# Tuning a helical minibinder against deoxycytidylate deaminase

A lone tryptophan stood out in this site, on a strand of the target, in a surface that also offered tyrosines, methionines and lysines. The target was deoxycytidylate deaminase from Gammaproteobacteria, and the binder was a 66-residue miniprotein that met it with two helices. Every structure and binding outcome here was computed, and nothing was measured.

Target sequence: MIDPHKEKYHGLYWDMAFAAANQSAATRHKVGAIVVTPTGMISVGWNGMPVGMANECESDEVTEYNAIMDVTLTRKKTNPEVIHAERNAIDKMTRQGVPTIGSILFVTLSPCFECCKAIHGLGLKAIYYAEEHDCKAGWPLLKAAGVPLVAR

Starting binder: PSLEELKERYRELYKFLFFLMWLDRFLSEDNDGDPEINAILKQIMEMMQITLQRMYEVDEEIEEAQ

Here is the predicted structure of the unmutated complex.
Amino acid sequence: MIDPHKEKYHGLYWDMAFAAANQSAATRHKVGAIVVTPTGMISVGWNGMPVGMANECESDEVTEYNAIMDVTLTRKKTNPEVIHAERNAIDKMTRQGVPTIGSILFVTLSPCFECCKAIHGLGLKAIYYAEEHDCKAGWPLLKAAGVPLVAR
Amino acid sequence: PSLEELKERYRELYKFLFFLMWLDRFLSEDNDGDPEINAILKQIMEMMQITLQRMYEVDEEIEEAQ
């Protein structure tokens, strides 16, 4: 039986979390998050742009090249949104009907207070972080919920 | 399969997993709830799970061969 939560797989999950962070368009802190369910479902998230400007022009396009598969894709650009990496990953799970309970979270920057409020009750088994956020006001919420917060 | 063949198989799965991560982000950005895009994103999540399971299996075979 393969347990996706075994410590020997954490290196892979950290590789994925940092890769997710590198894809972020954020200018201050590029943050990536990986959620791994007990059955091995993966949700990937990264923080969005901090730009709050309205953009109603739909004529712009985004074209990106991927070297791994040597493919180029084009799509229509819409308004950017600022979201936190862990919120992004969790929200995708909700949209896809994937339960959070028993999952582990890998995040490159420890959760801010707002994210701690959002996630403390989701039944996460553990949260692993690489770098400490300056604000640790939400850490008591995680402790009270019995969610270990573990440094890399 | 030889140890080197298993390692090459793992590397290919690793590349494919990271391509799926990129595609997930590319299609997720600016998504306004389009049901066709959401269906594709669900398939990508399932494909990542399958890819990851295969990586676990290959990794186990590598350990047994060493």

Each mutant was made from the best design so far, which I call the parent. All changes were in the binder.

## 1. Y56N

Binder Y56, on helix 2, lay against target I2, P4 and Y9 and hydrogen-bonded to Y13. According to the prediction, Y56N made the binder no better or worse at holding the target. Asparagine kept I2 and Y9, while binder Q49 and L52 gained contacts nearby, perhaps offsetting the missing ring. The parent stayed.

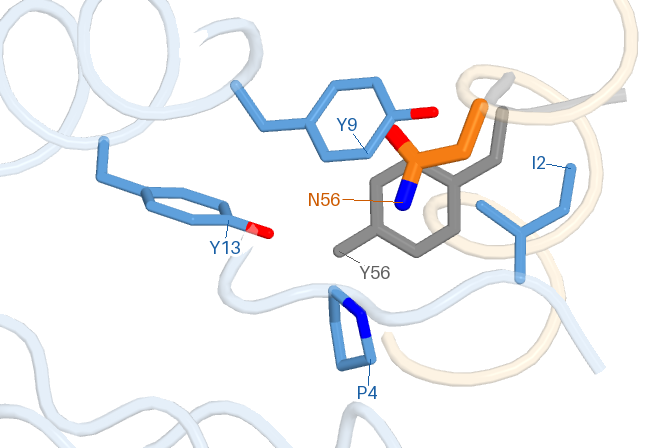
Y56N beside target I2, P4, Y9 and Y13, with the old side chain gray, the new one orange and target residues blue. These views use one predicted model apiece and draw its polar contacts as dashes; the text goes by what most predictions agree on, which may be fewer bonds.

## 2. D24V and D59A

Binder D24 formed a salt bridge with target K92, and binder D59 another with target K8. Relative to the parent, predicted binding deteriorated, and the mutant was dropped. It could not be placed reliably on the target. Losing charge pairs was a plausible cause, though neither change was tested alone.

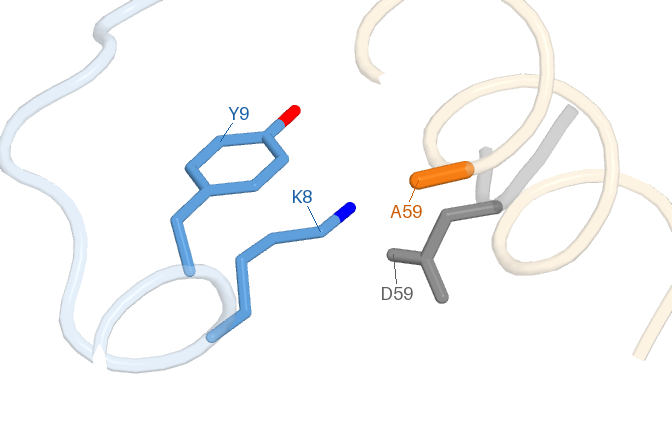
D59A with target K8 and Y9.

## 3. E29Q and Y56W

Binder E29 paired with target R75, while binder Y56 occupied the target's N-terminal patch. With E29Q and Y56W in place, computed binding stayed level, so neither was kept. Glutamine hydrogen-bonded to target R75, and tryptophan covered I2, P4 and Y9 without bonding to Y13. Both seemed adequate stand-ins.

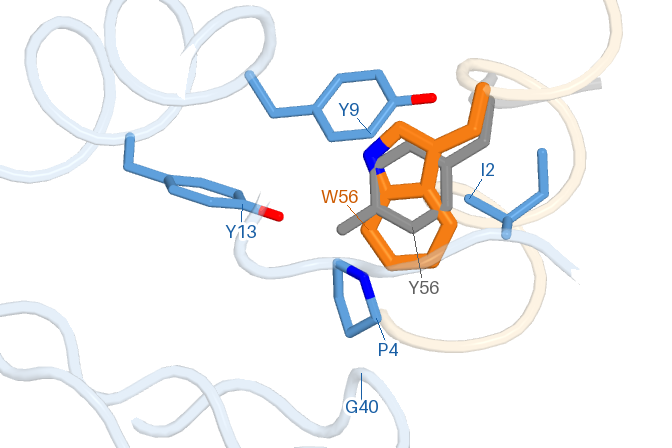
Y56W among target I2, P4, Y9, Y13 and G40.

## 4. F18L

Binder F18, on helix 1, rested on target D15, M16 and A19. In the F18L variant, predicted recognition of the target was about equal to the parent's, and the parent stood. Leucine touched target I68 instead, apparently trading one hydrophobic contact for another.

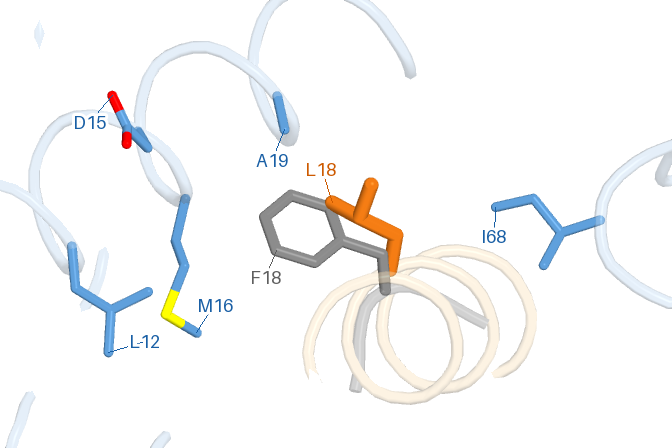
F18L near target D15, M16, A19 and I68.

## 5. Q53L and Y56N

Binder Q53, on helix 2, had no lasting contact, and Y56 touched target I2, P4, Y9 and Y13. The prediction had this pair making the binder far better at holding the target, and it became the parent.

L53 grazed target I2, P4, T39 and G40, while N56 met target I2 and Y9 and hydrogen-bonded to Y13. Since Y56N alone had been neutral, Q53L made the difference, at least alongside N56. Leucine probably suited this largely nonpolar patch, though such light contact hardly explained so large a gain.

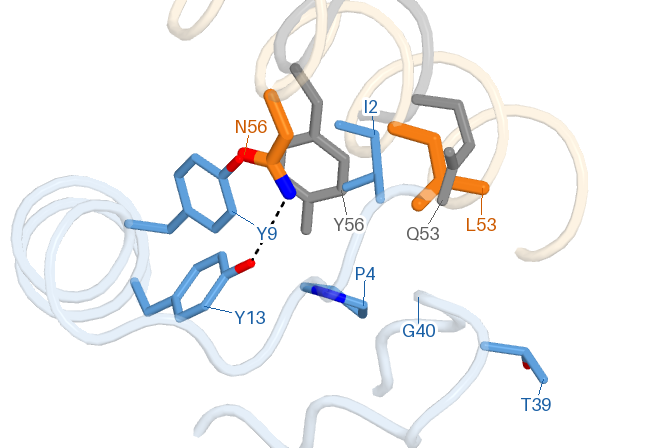
Q53L and Y56N with target I2, P4, Y9, Y13, T39 and G40.

## 6. D24W and K42L

Binder D24 paired with target K92, and binder K42 leaned on target Q96. For this pair, modelled binding deteriorated sharply against the parent, which was retained. No trustworthy complex emerged. Replacing a salt bridge with a bulky ring may have hurt, but K42L could have contributed.

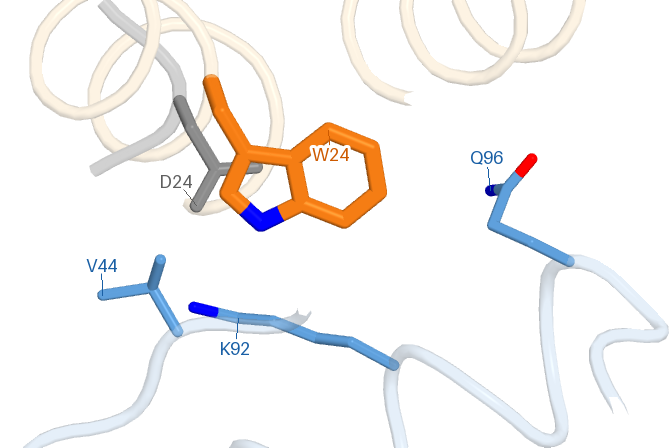
D24W near target V44, K92 and Q96.

## 7. F26W and E60M

Binder F26 lay against target E64, L73, T74 and R75. Binder E60 formed salt bridges with target K6 and K8 and a hydrogen bond with Y9. With both changes in place, predicted binding fell steeply, and they were discarded. Neither new residue held a steady contact, and binder K15 and F19 lost contacts too. An oversized ring, the missing charge or both could have been responsible.

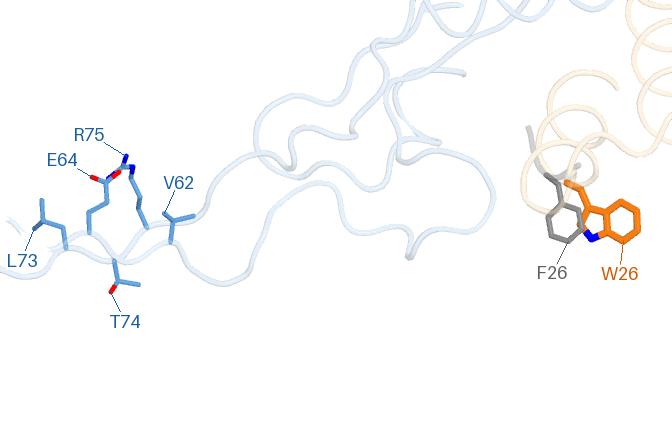
F26W beside target V62, E64, L73, T74 and R75.

## 8. F18Q and E60R

Binder F18 covered target D15, M16 and A19, and binder E60 engaged target K6, K8 and Y9. In this variant, computed recognition was far poorer than in the parent, which stayed. There was no dependable pose to inspect. Arginine facing lysines would be expected to repel, and glutamine would give up hydrophobic surface.

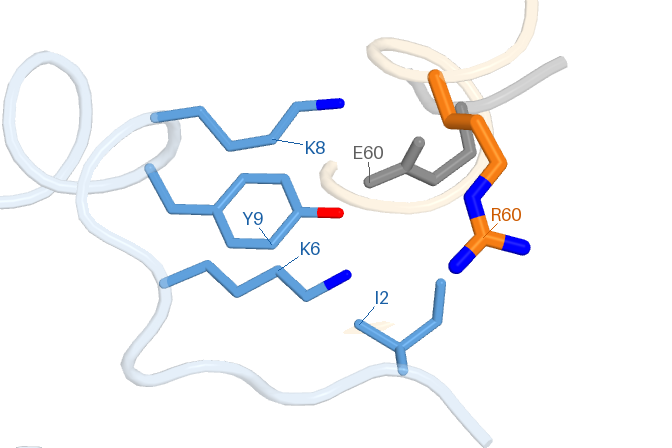
E60R with target I2, K6, K8 and Y9.

## 9. E60D

Binder E60, late in helix 2, reached target K6, K8 and Y9. According to the prediction, shortening it to aspartate made the binder better at holding the target, giving a new parent. D60 lost target K6 but kept the K8 salt bridge and Y9 hydrogen bond, and also settled against Y9. The shorter acid may have made these contacts at a lower cost in flexibility.

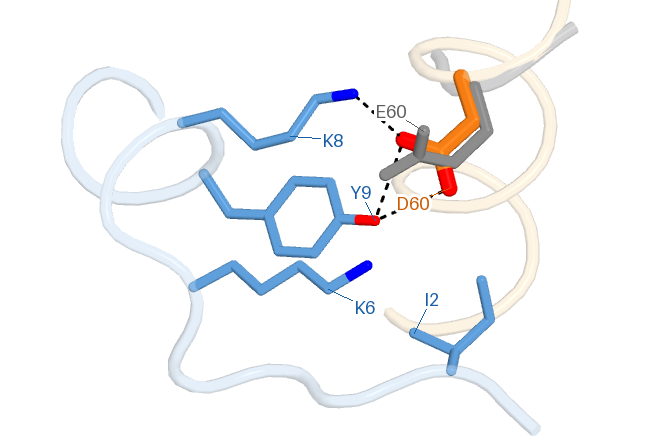
E60D with target I2, K6, K8 and Y9.

## 10. L52F

Binder L52, on helix 2, nestled among target Y13, G40 and I42. For L52F, predicted binding deteriorated badly relative to the parent, so leucine stayed. The mutant had no convincing placement, and the likeliest reading was that a rigid ring did not fit the space.

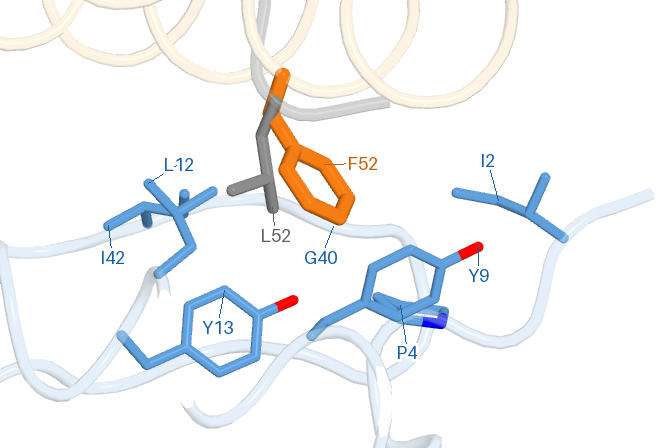
L52F among target Y13, G40, I42 and their neighbours.

## 11. R25L and L52G

Binder R25 hydrogen-bonded to target Q23, lay against W46 and paired with E64. Binder L52 touched target Y13, G40 and I42. With R25L and L52G in place, modelled binding fell a long way, and both were dropped. No reliable structure resulted. Leucine could not supply arginine's polar bonds, and glycine may have left a cavity and loosened the helix.

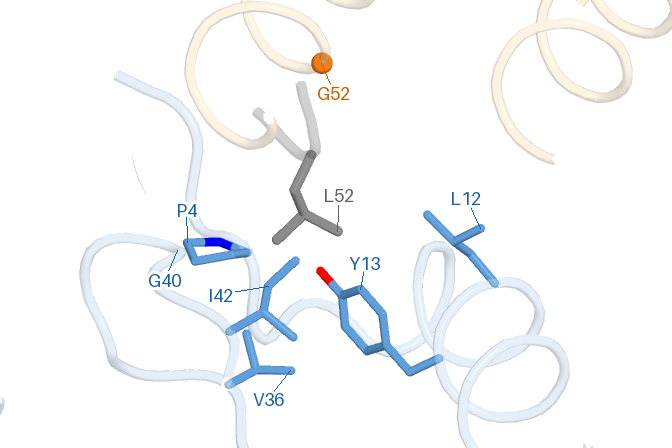
L52G, laid onto the parent's pose, near target Y13, V36, G40 and I42.

## 12. N38A

Binder N38, on helix 2, made a backbone hydrogen bond to target Q96. In the N38A variant, predicted recognition roughly matched the parent's, and the change was not kept. Alanine only brushed Q96, suggesting that the asparagine contributed little.

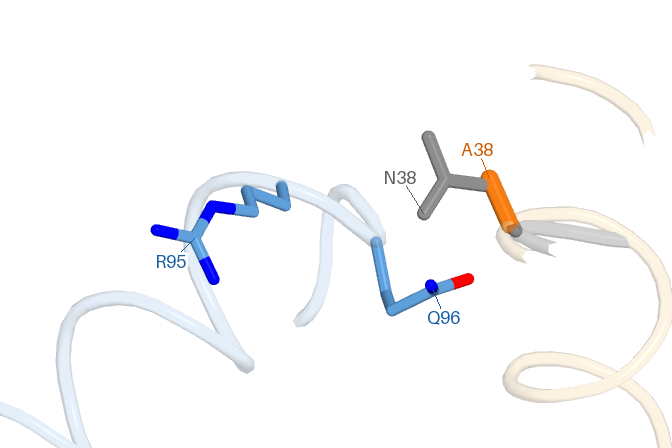
N38A beside target R95 and Q96.

## 13. F18Y

Binder F18 sat on target D15, M16 and A19. By the prediction, F18Y left the binder worse at holding the target, so phenylalanine remained. Tyrosine kept target A19 and hydrogen-bonded to the D15 backbone, but lost M16. Leucine had also lost M16 without penalty, so the cost of accommodating a polar hydroxyl seemed the better explanation.

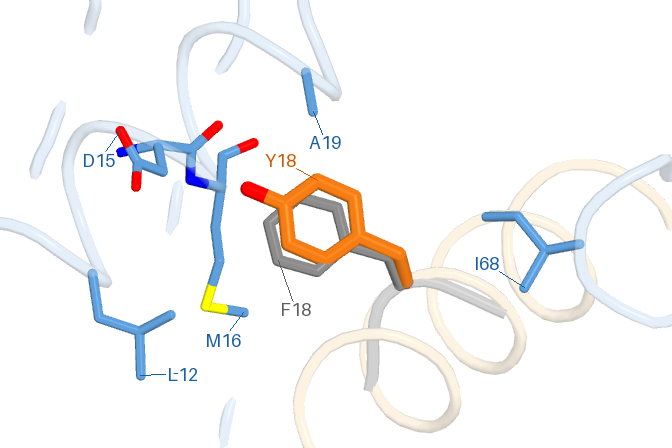
F18Y near target L12, D15, M16 and A19.

## 14. D34S and L52N

Binder D34, in the loop, had no steady partner, while L52 contacted target Y13, G40 and I42. Relative to the parent, computed binding improved, and both changes were carried forward.

S34 likewise made no lasting contact. N52 stayed against target Y13 and I42 and added hydrogen bonds to Y13 and the G40 backbone. Binder L53 settled onto target G40, while binder N56 lost its bond to target Y13. Asparagine, close to leucine in size, plausibly satisfied polar groups in this niche, although its effect was never separated from that of D34S.

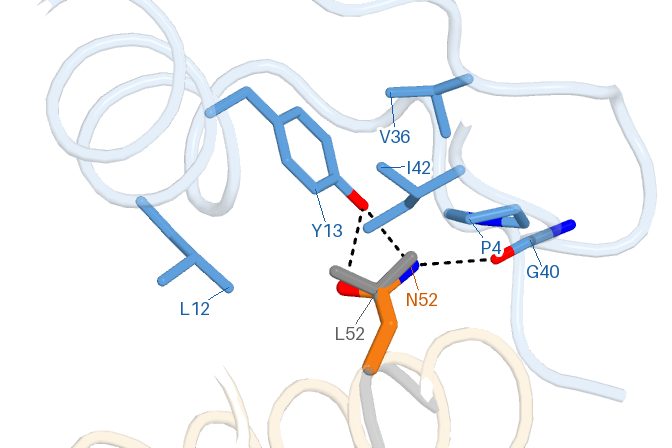
L52N among target Y13, V36, G40 and I42.

## 15. N31D and N38Q

Binder N31, in the loop, skimmed target V51 and R95, and binder N38 bonded to target Q96. With both changes in place, predicted binding stayed level, and the parent was unchanged. D31 had no steady contact and Q38 still hydrogen-bonded to target Q96, so little of value seemed to have been exchanged.

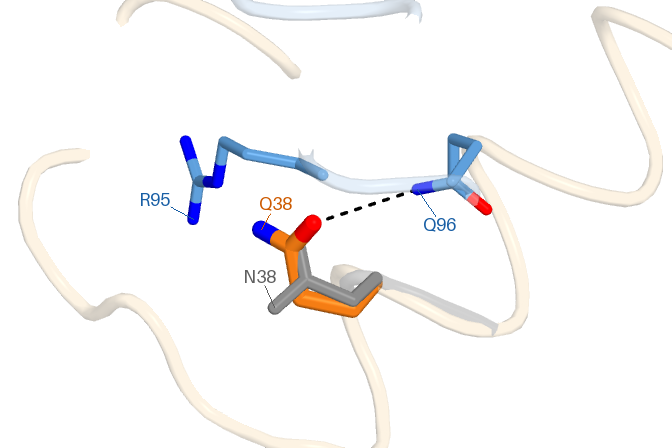
N38Q beside target R95 and Q96, with the parent laid onto the mutant's pose.

## 16. D60W

Binder D60 paired with target K8 and bonded to Y9. In the D60W variant, modelled recognition was poorer than in the parent, so aspartate stayed. Tryptophan merely grazed target K8. Binder D59 picked up a salt bridge to that lysine, apparently too little to replace the lost contacts.

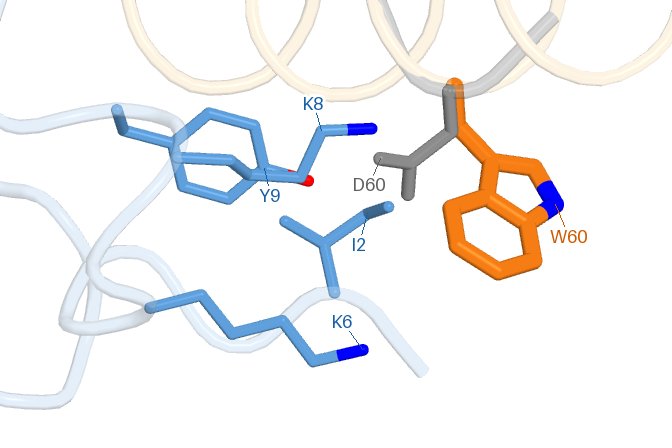
D60W with target I2, K6, K8 and Y9.

## 17. Q49L and N52I

Binder Q49 hydrogen-bonded to target T39 and lay over G40 and M41. Binder N52 bonded to target Y13 and the G40 backbone. According to the prediction, these changes made the binder far worse at holding the target, and the parent stood. No credible pose was found. Neither new side chain could form hydrogen bonds, and isoleucine's branching may have fitted poorly where leucine had been tolerated.

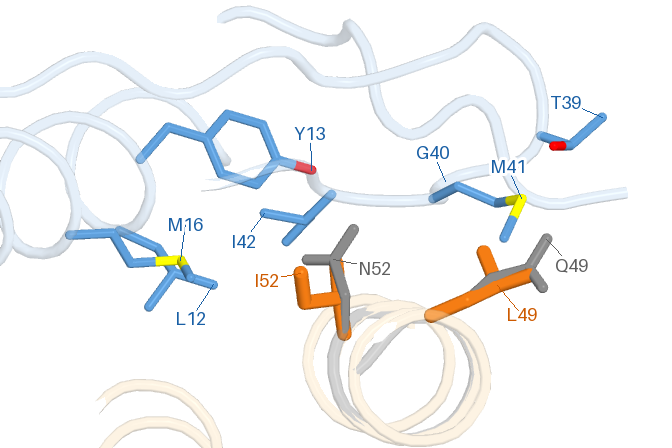
Q49L and N52I, laid onto the parent's pose, near target Y13, T39, G40, M41 and I42.

## What the target wants from a binder

The best design was mutant 14, carrying D34S, L52N, Q53L, Y56N and E60D. It was predicted to bind far better than the start, with a confidently modelled interface.

Final binder: PSLEELKERYRELYKFLFFLMWLDRFLSEDNDGSPEINAILKQIMEMMQITNLRMNEVDDEIEEAQ

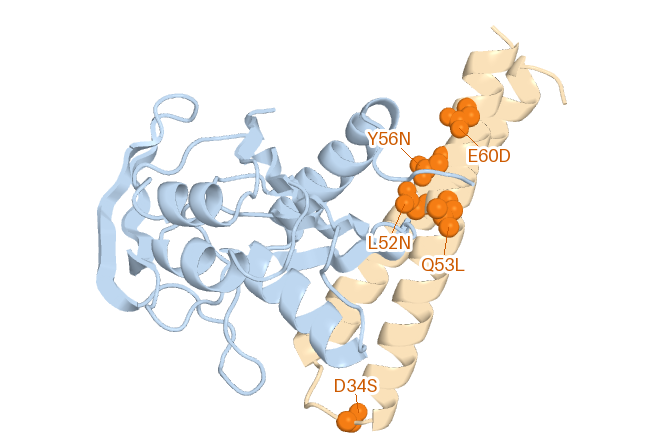
The final complex, with the target pale blue, the binder pale orange and side chains that differ from the start as orange spheres.

On binder helix 1, Y14, L17, F18 and M21 covered the surface around target L12 and M16, and the predictions favored phenylalanine or leucine at 18 over tyrosine. Binder D24 met target K92, and binder R25 met target Q23 and W46. Both looked worth keeping, though each was changed only in double mutants.

On helix 2, binder M45, M48 and M55 supplied hydrophobic contact. The predictions favored a design with amides at 49 and 52 bonding to target T39, G40 and Y13, leucine at 53 beside target I2 and P4, and a short acid at 60 facing target K8 and Y9. Binder positions 38 and 56 were tolerant. The predictions argued against bulky rings at 52 or 60, removing the negative charge at 60, and making 49 and 52 both hydrophobic.